Designing a minibinder against an archease domain-containing protein

The target is an archease domain-containing protein from a Candidatus Rokubacteria bacterium.

Target sequence: MPARVRRPRVSQASDEGFRYLDVAADVGVEAWAPDLPGCFRQALRGLFSLIVPLDSVRPVETRELAAQGEPLDALLVQWLNEAIYLHDIEGFVLHDLELPEVGPARVHALLRGEAVDPTRHPRGLLVKAATFHDLALVQEPGRVTARVILDI

Starting binder sequence: MLKEKYEKLLKEFKEDFNKASDEFKEKFKDLVEVFESIDEDDLEDAAEYNKDRATTKDLKKYAKENKSEITNRIYRKYRYLVDEVLLEVYLRKR

Predicted complex (target, then binder):
């Protein structure tokens, strides 16, 4: 039997990331990072990964993604809804993004990706909206965690 | 009624609506009144009604098919108005 691997997680992706939660007929994205910009980045990556696997996307276009709103947890929801608009109306799919600039009432990021191509991008989920249902944003020293339920 | 932000969004939404084509205005002629008439005593039902009814799906479809800047702005602000109502519900329960 293979031995269990015990690894310290101090410099690996485990200090940032995202995962999914099944919530009745919907999907939750739970995201974490050492700081607020990192957490927003991971939440956005989690959203887009439901739509198209990120590694199937070529980073050949740049798009701005910005939102305004308060408080910070609502700002995250607004920003994710801007991303859903970007995909739904403009056909954008994400490869990755630089760390967002996150203020108390605004967020801005540069996204790298491309126009969706049905011949290359496996179909994922249709995401109708990011919601306020069971919304959480927790800021602790050295760790920020968010949970956003997506209406699918 | 709702926050000052909602009233500003509604004003901007009405301005964009009035710039739309006559075809769009006729198809969606009741859209502005829906947001002007929202009952503050039952915001959650009003928001869920607007979010889930055929109007939302029809607006999105029209925006995708017609690819007009004004139609896209109207759809985007429609979503902002729905979200502001839902946010108010969230803040009241929080």

Every structure and binding outcome here is a computational prediction, and none has been measured in the lab.

Round one makes R76P and D83Q, both in the binder's fifth helix. By the model's reckoning, this variant binds far more weakly than the starting design. R76 had formed a salt bridge with target E82 and rested against target Y85, while D83 hydrogen-bonded to target N81. The variant cannot be placed reliably on the target. Proline disrupts helices and is the likelier culprit, but this round cannot separate the mutations.

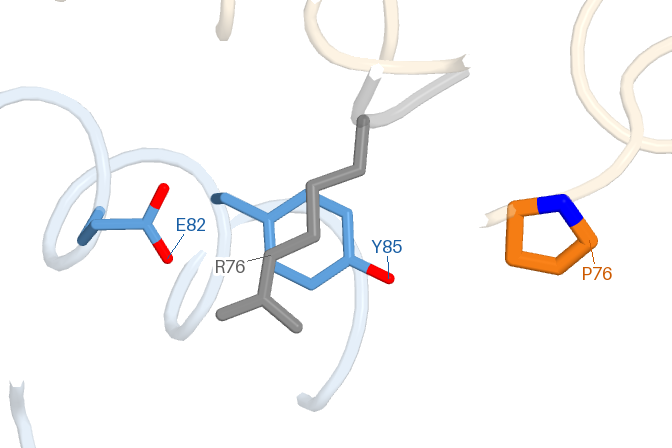
R76P beside target E82 and Y85, with the variant overlaid on the earlier pose, the old side chain in gray, the new one in orange and target residues in blue. Throughout, dashed lines are the polar contacts of just the one model drawn; a bond that most other predictions lack is treated as absent in the text.

Round two pairs R79K with D83W in the same helix, and ties with the current lead on predicted affinity. The lysine loses arginine's hydrogen bond to target N81 and only grazes N81 and Y85. The tryptophan also gives up a bond to N81, but spreads across target A74, V77, Q78 and F132 and hydrogen-bonds to Q78. That gain may offset the losses. Neither mutation is kept.

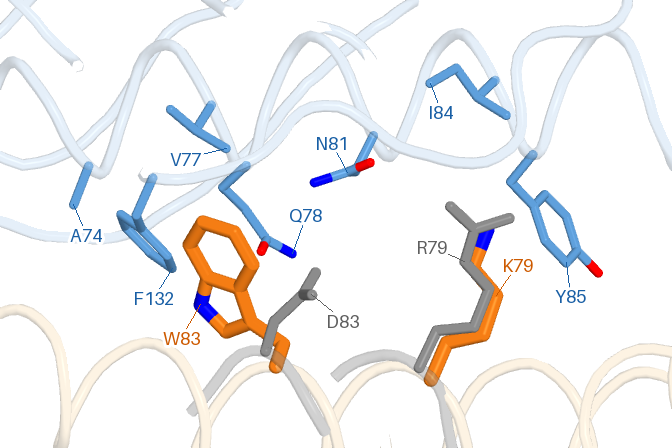
D83W and R79K with target A74, V77, Q78, N81, Y85 and F132.

Round three brings K5L in the first helix and K60Q in the fourth. Bearing both, the binder is predicted to bind less strongly. K5 hardly reached target Q68 and G69, and leucine makes no lasting contact. Position 60 trades its salt bridge with target D88 for a hydrogen bond, and also reaches target L126 and the backbone of V127.

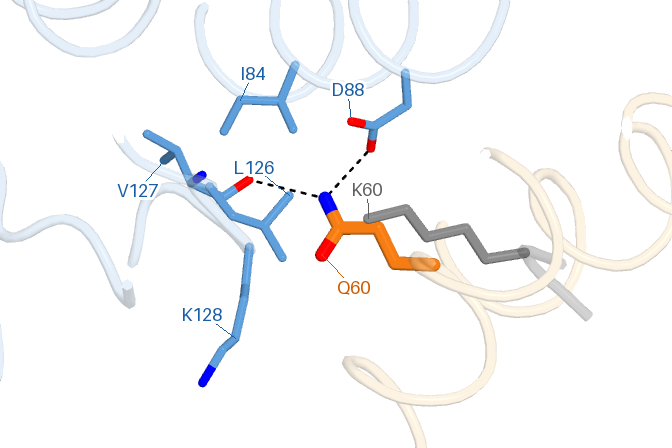
K60Q with target D88, L126, V127 and K128.

Round four tests K60Q alone, and once it is in the sequence, expected affinity is lower. The glutamine again hydrogen-bonds to target D88 and the V127 backbone, and binder Y75 gains a bond to D88. These neutral bonds apparently cannot replace a positive charge beside the aspartate. K60 stays.

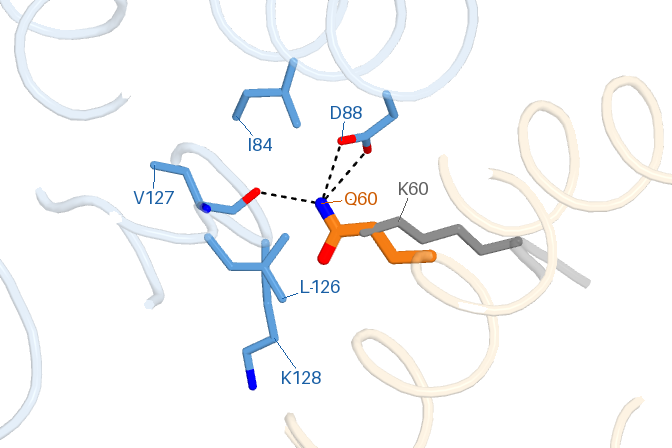
K60Q with target I84, D88, L126, V127 and K128.

Round five makes R79N, and the modelled binder does far worse than the current lead. Arginine had hydrogen-bonded to target N81, whereas asparagine has no consistent contact with the target. It can form hydrogen bonds too, but is probably too short to span the gap.

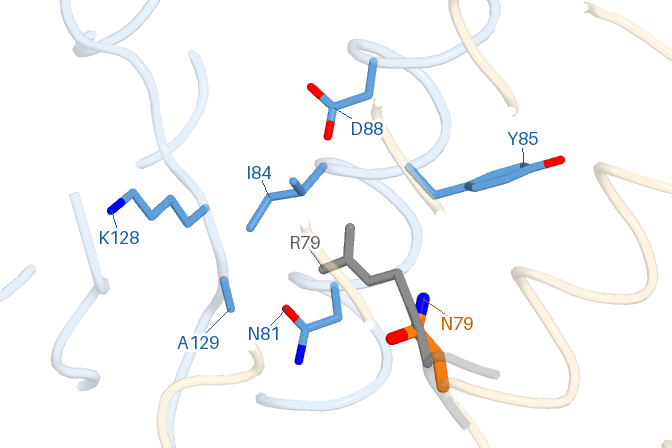
R79N with target N81, Y85, D88 and K128.

Round six puts Y90R near the end of the fifth helix. The model makes this a much weaker binder. The tyrosine had hydrogen-bonded to target D73 and nestled against D73, F132 and L135, and with arginine no reliable pose emerges. A positive charge might seem to suit D73, but the aromatic ring's fit against the hydrophobic residues probably matters more.

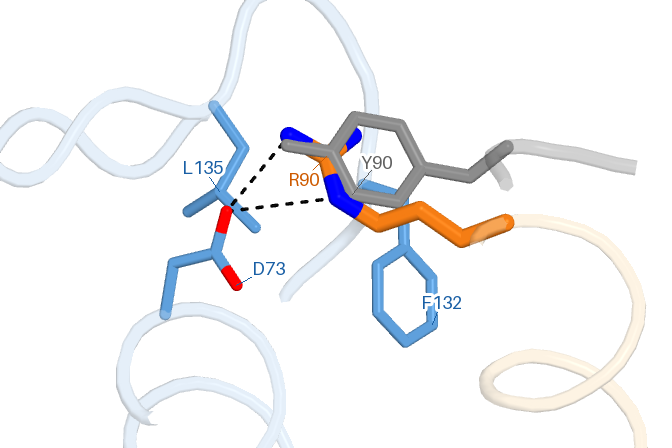
Y90R with target D73, F132 and L135.

Round seven tries Y90E, which loses heavily to the current lead on predicted affinity. Again the binder finds no dependable placement. Glutamate removes the ring and would bring a negative charge close to target D73. The poor showing of both charges suggests that this spot needs tyrosine's mix of a nonpolar face and a polar tip.

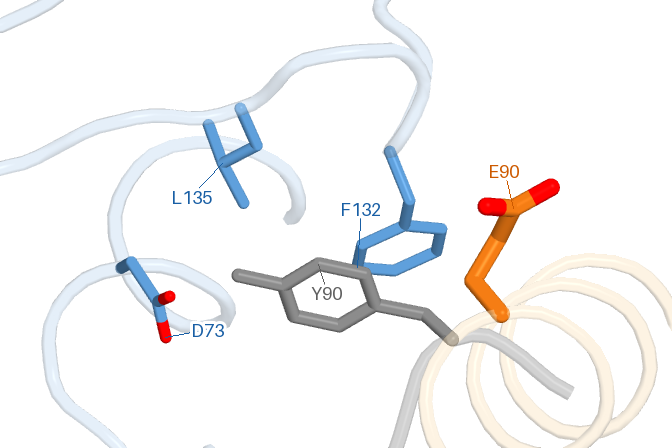
Y90E overlaid on the earlier pose, with target D73, F132 and L135.

Round eight changes the next residue, L91F, and the binder is computed to bind far less strongly. Leucine and phenylalanine both lie against target P71, so the local contacts do not explain the drop. Elsewhere, binder R53 comes close to the likewise positive target K128, which may contribute.

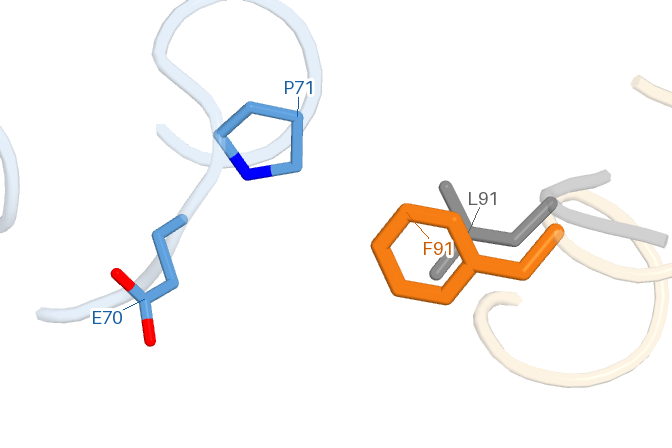
L91F with target E70 and P71.

Round nine combines K51R in the third helix with K64Q in the fourth, and expected affinity is higher. Neither residue at position 51 keeps contact with the target. K64 only brushed target D88 and I89, but glutamine hydrogen-bonds to the D88 backbone. That bond is a plausible source of the gain, though neither mutation is tested alone. Both go forward in the new lead.

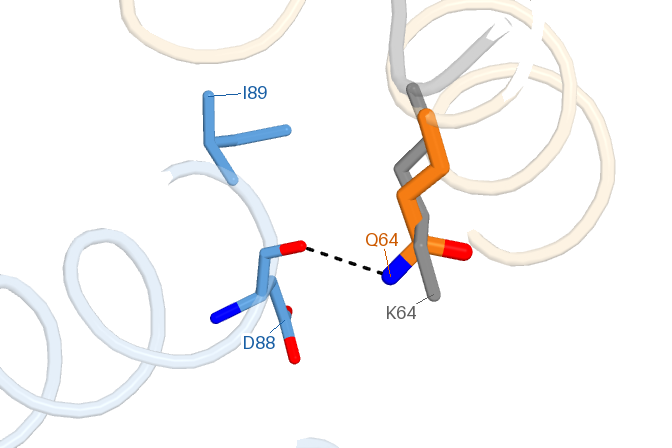
K64Q with target D88 and I89.

Round ten makes E40D in a binder loop and reverts position 64 with Q64K. Carrying these, the binder is predicted to bind worse than the current lead. Position 40 stays clear of the target. The restored lysine leans on target I89 without the bond to the D88 backbone, and binder D83 loses its bond to target N81. This supports a role for Q64, although E40D could share the blame.

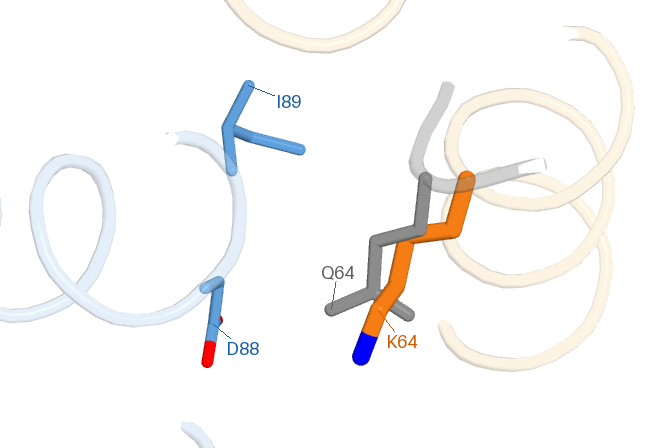
Q64K with target D88 and I89.

Round eleven joins K60Y with N72A, at the start of the fifth helix's contact face. By the model's estimate, the variant is a far weaker binder. Tyrosine keeps lysine's contact with target D88 and adds L126, but has no positive charge. Alanine still touches target I89, while a backbone hydrogen bond between position 72 and target Y85 disappears, as does the bond from binder D83 to target N81. The result echoes K60Q, but either mutation could be responsible.

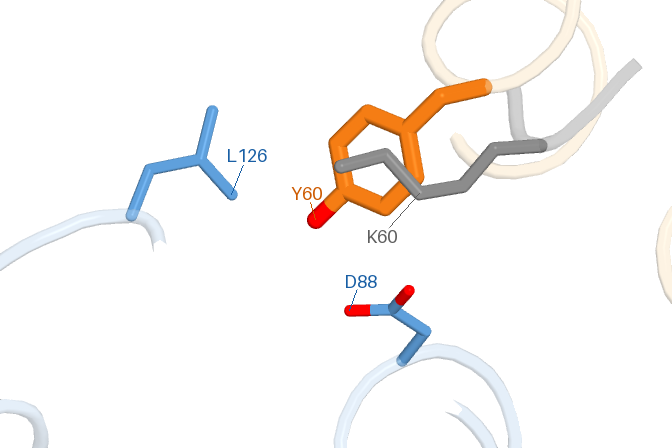
K60Y with target D88 and L126.

Round twelve makes R76P alone, and it falls far behind the current lead on computed affinity. Arginine's contacts with target E82 and Y85 give way to a complex the model cannot settle on. Proline is thus sufficient for a large loss, probably because it lacks a backbone NH and distorts the main binding helix.

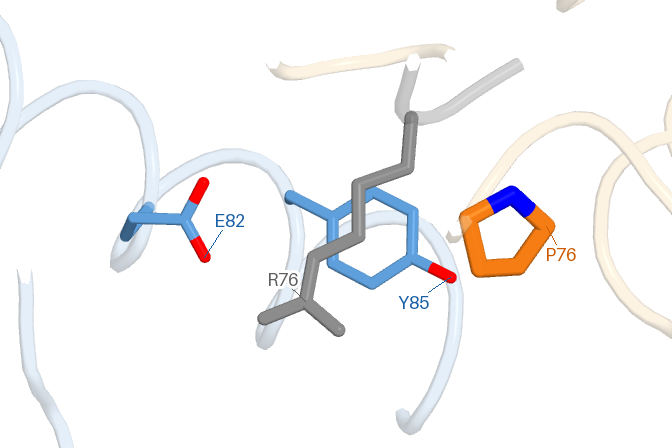
R76P overlaid on the earlier pose, with target E82 and Y85.

Round thirteen tries R76Y, and the binder is predicted to hold the target more strongly. The salt bridge to target E82 goes, but tyrosine sits against both Y85 and I89. Its neighbors adjust: binder R79 and Y80 now touch target Y85, binder Y75 shifts from Y85 toward target D88, and binder D83 lets go of target N81. Covering this hydrophobic patch seems worth more than the salt bridge, so the trouble with proline was probably not the lost charge. R76Y joins the current lead.

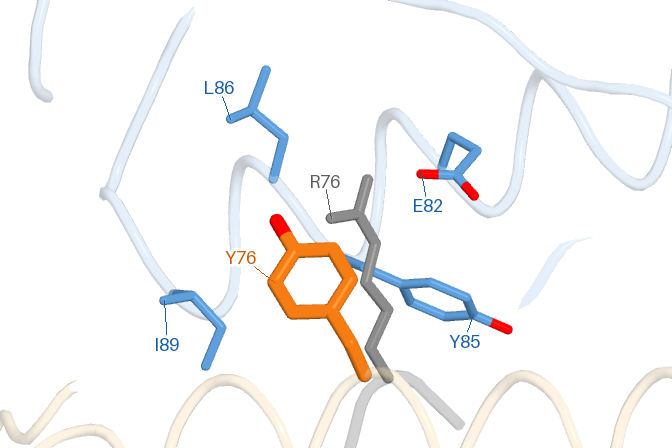
R76Y with target E82, Y85, L86 and I89.

Round fourteen introduces R79V, and expected affinity is much lower. In the current lead, R79 lies along target Y85, forms a salt bridge with D88 and hydrogen-bonds to the K128 backbone. Valine keeps none of this, and binder Y75 and Y76 slip off target D88 and I89, respectively. As with asparagine, a short side chain seems unable to do the job.

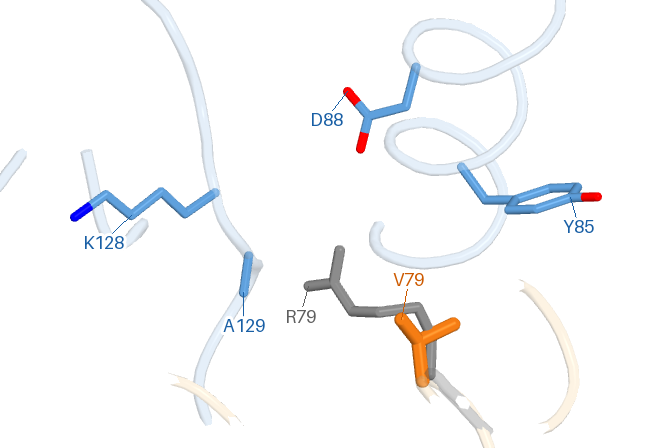
R79V with target Y85, D88, K128 and A129.

Round fifteen makes L86N in the binder's fifth helix, and the modelled variant binds about as well as the current lead. Asparagine touches target F132 just as leucine did, suggesting that this contact does not demand a hydrophobic side chain. The mutation is not kept.

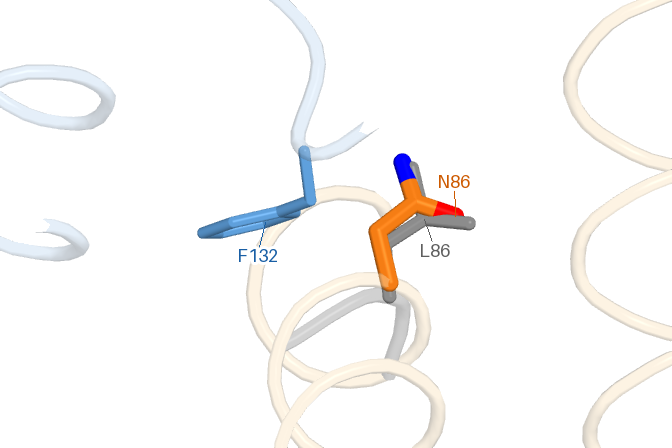
L86N with target F132.

Round sixteen tests N72D, which the model rates a weaker binder. Position 72 stays against target I89 and gains a backbone hydrogen bond to Y85. However, binder Y76 loses target I89, binder Y75 loses its close fit against target D88, and binder Y80 loses its bond to target E82. A negative charge may be unwelcome near this acidic target helix, unsettling the tyrosines.

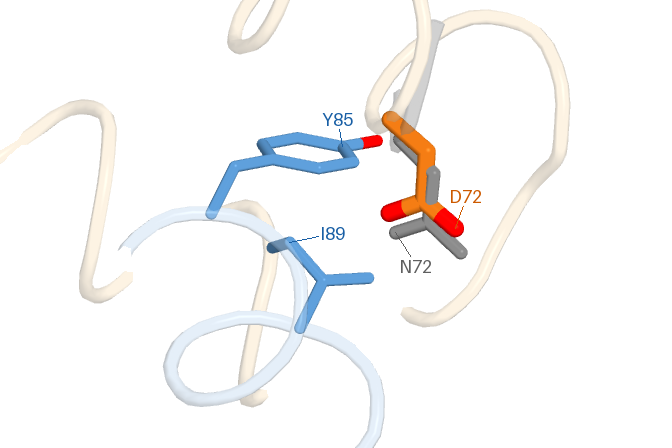
N72D with target Y85 and I89.

Round seventeen combines N72D with E33D in the second helix, and loses to the current lead on predicted affinity. Position 33 makes no stable target contact before or after. The aspartate at 72 behaves as before, and binder Y75 and Y76 again leave target D88 and I89. Since N72D alone also lowers the prediction, it is the likely cause.

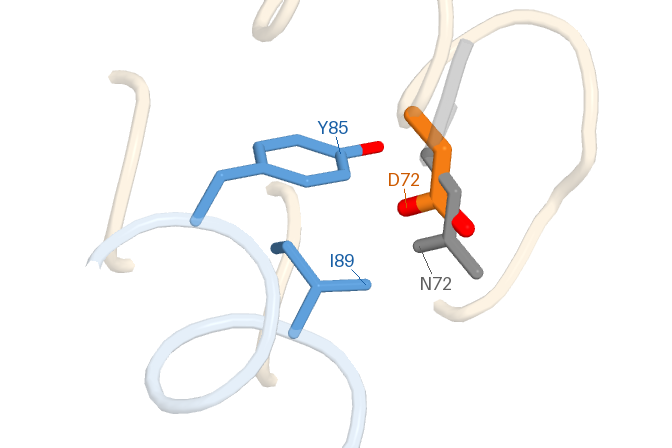
N72D with target Y85 and I89.

The best design overall comes from round thirteen. It carries K51R, K64Q and R76Y, has a confidently modelled interface, and is predicted to bind better than the starting design.

Final binder sequence: MLKEKYEKLLKEFKEDFNKASDEFKEKFKDLVEVFESIDEDDLEDAAEYNRDRATTKDLKKYAQENKSEITNRIYYKYRYLVDEVLLEVYLRKR

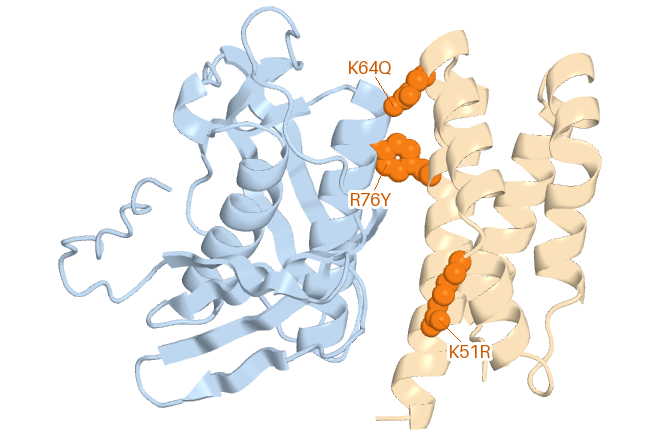
The final complex, with the target in pale blue, the binder in pale orange and the side chains that differ from the start as orange spheres.

Against this target, the predictions favor a binder whose fifth helix covers both the patch at target Y85 and I89 and the one at F132 and L135. On the first, they prefer tyrosine at binder position 76, flanked by Y75 and Y80. On the second, they prefer tyrosine at binder position 90, which also hydrogen-bonds to target D73, with leucine at 91 against target P71. Target D88 appears to want long, positive partners, supplied by binder K60 and R79, and glutamine at binder position 64 probably helps by bonding to its backbone.

Binder position 86 tolerates asparagine, and tryptophan at 83 is tolerated alongside lysine at 79. The binder changes that the predictions advise against are proline in the binding helix, short side chains at 79, either charge at 90, loss of the positive charge at 60, aspartate at 72 and the bulkier phenylalanine at 91.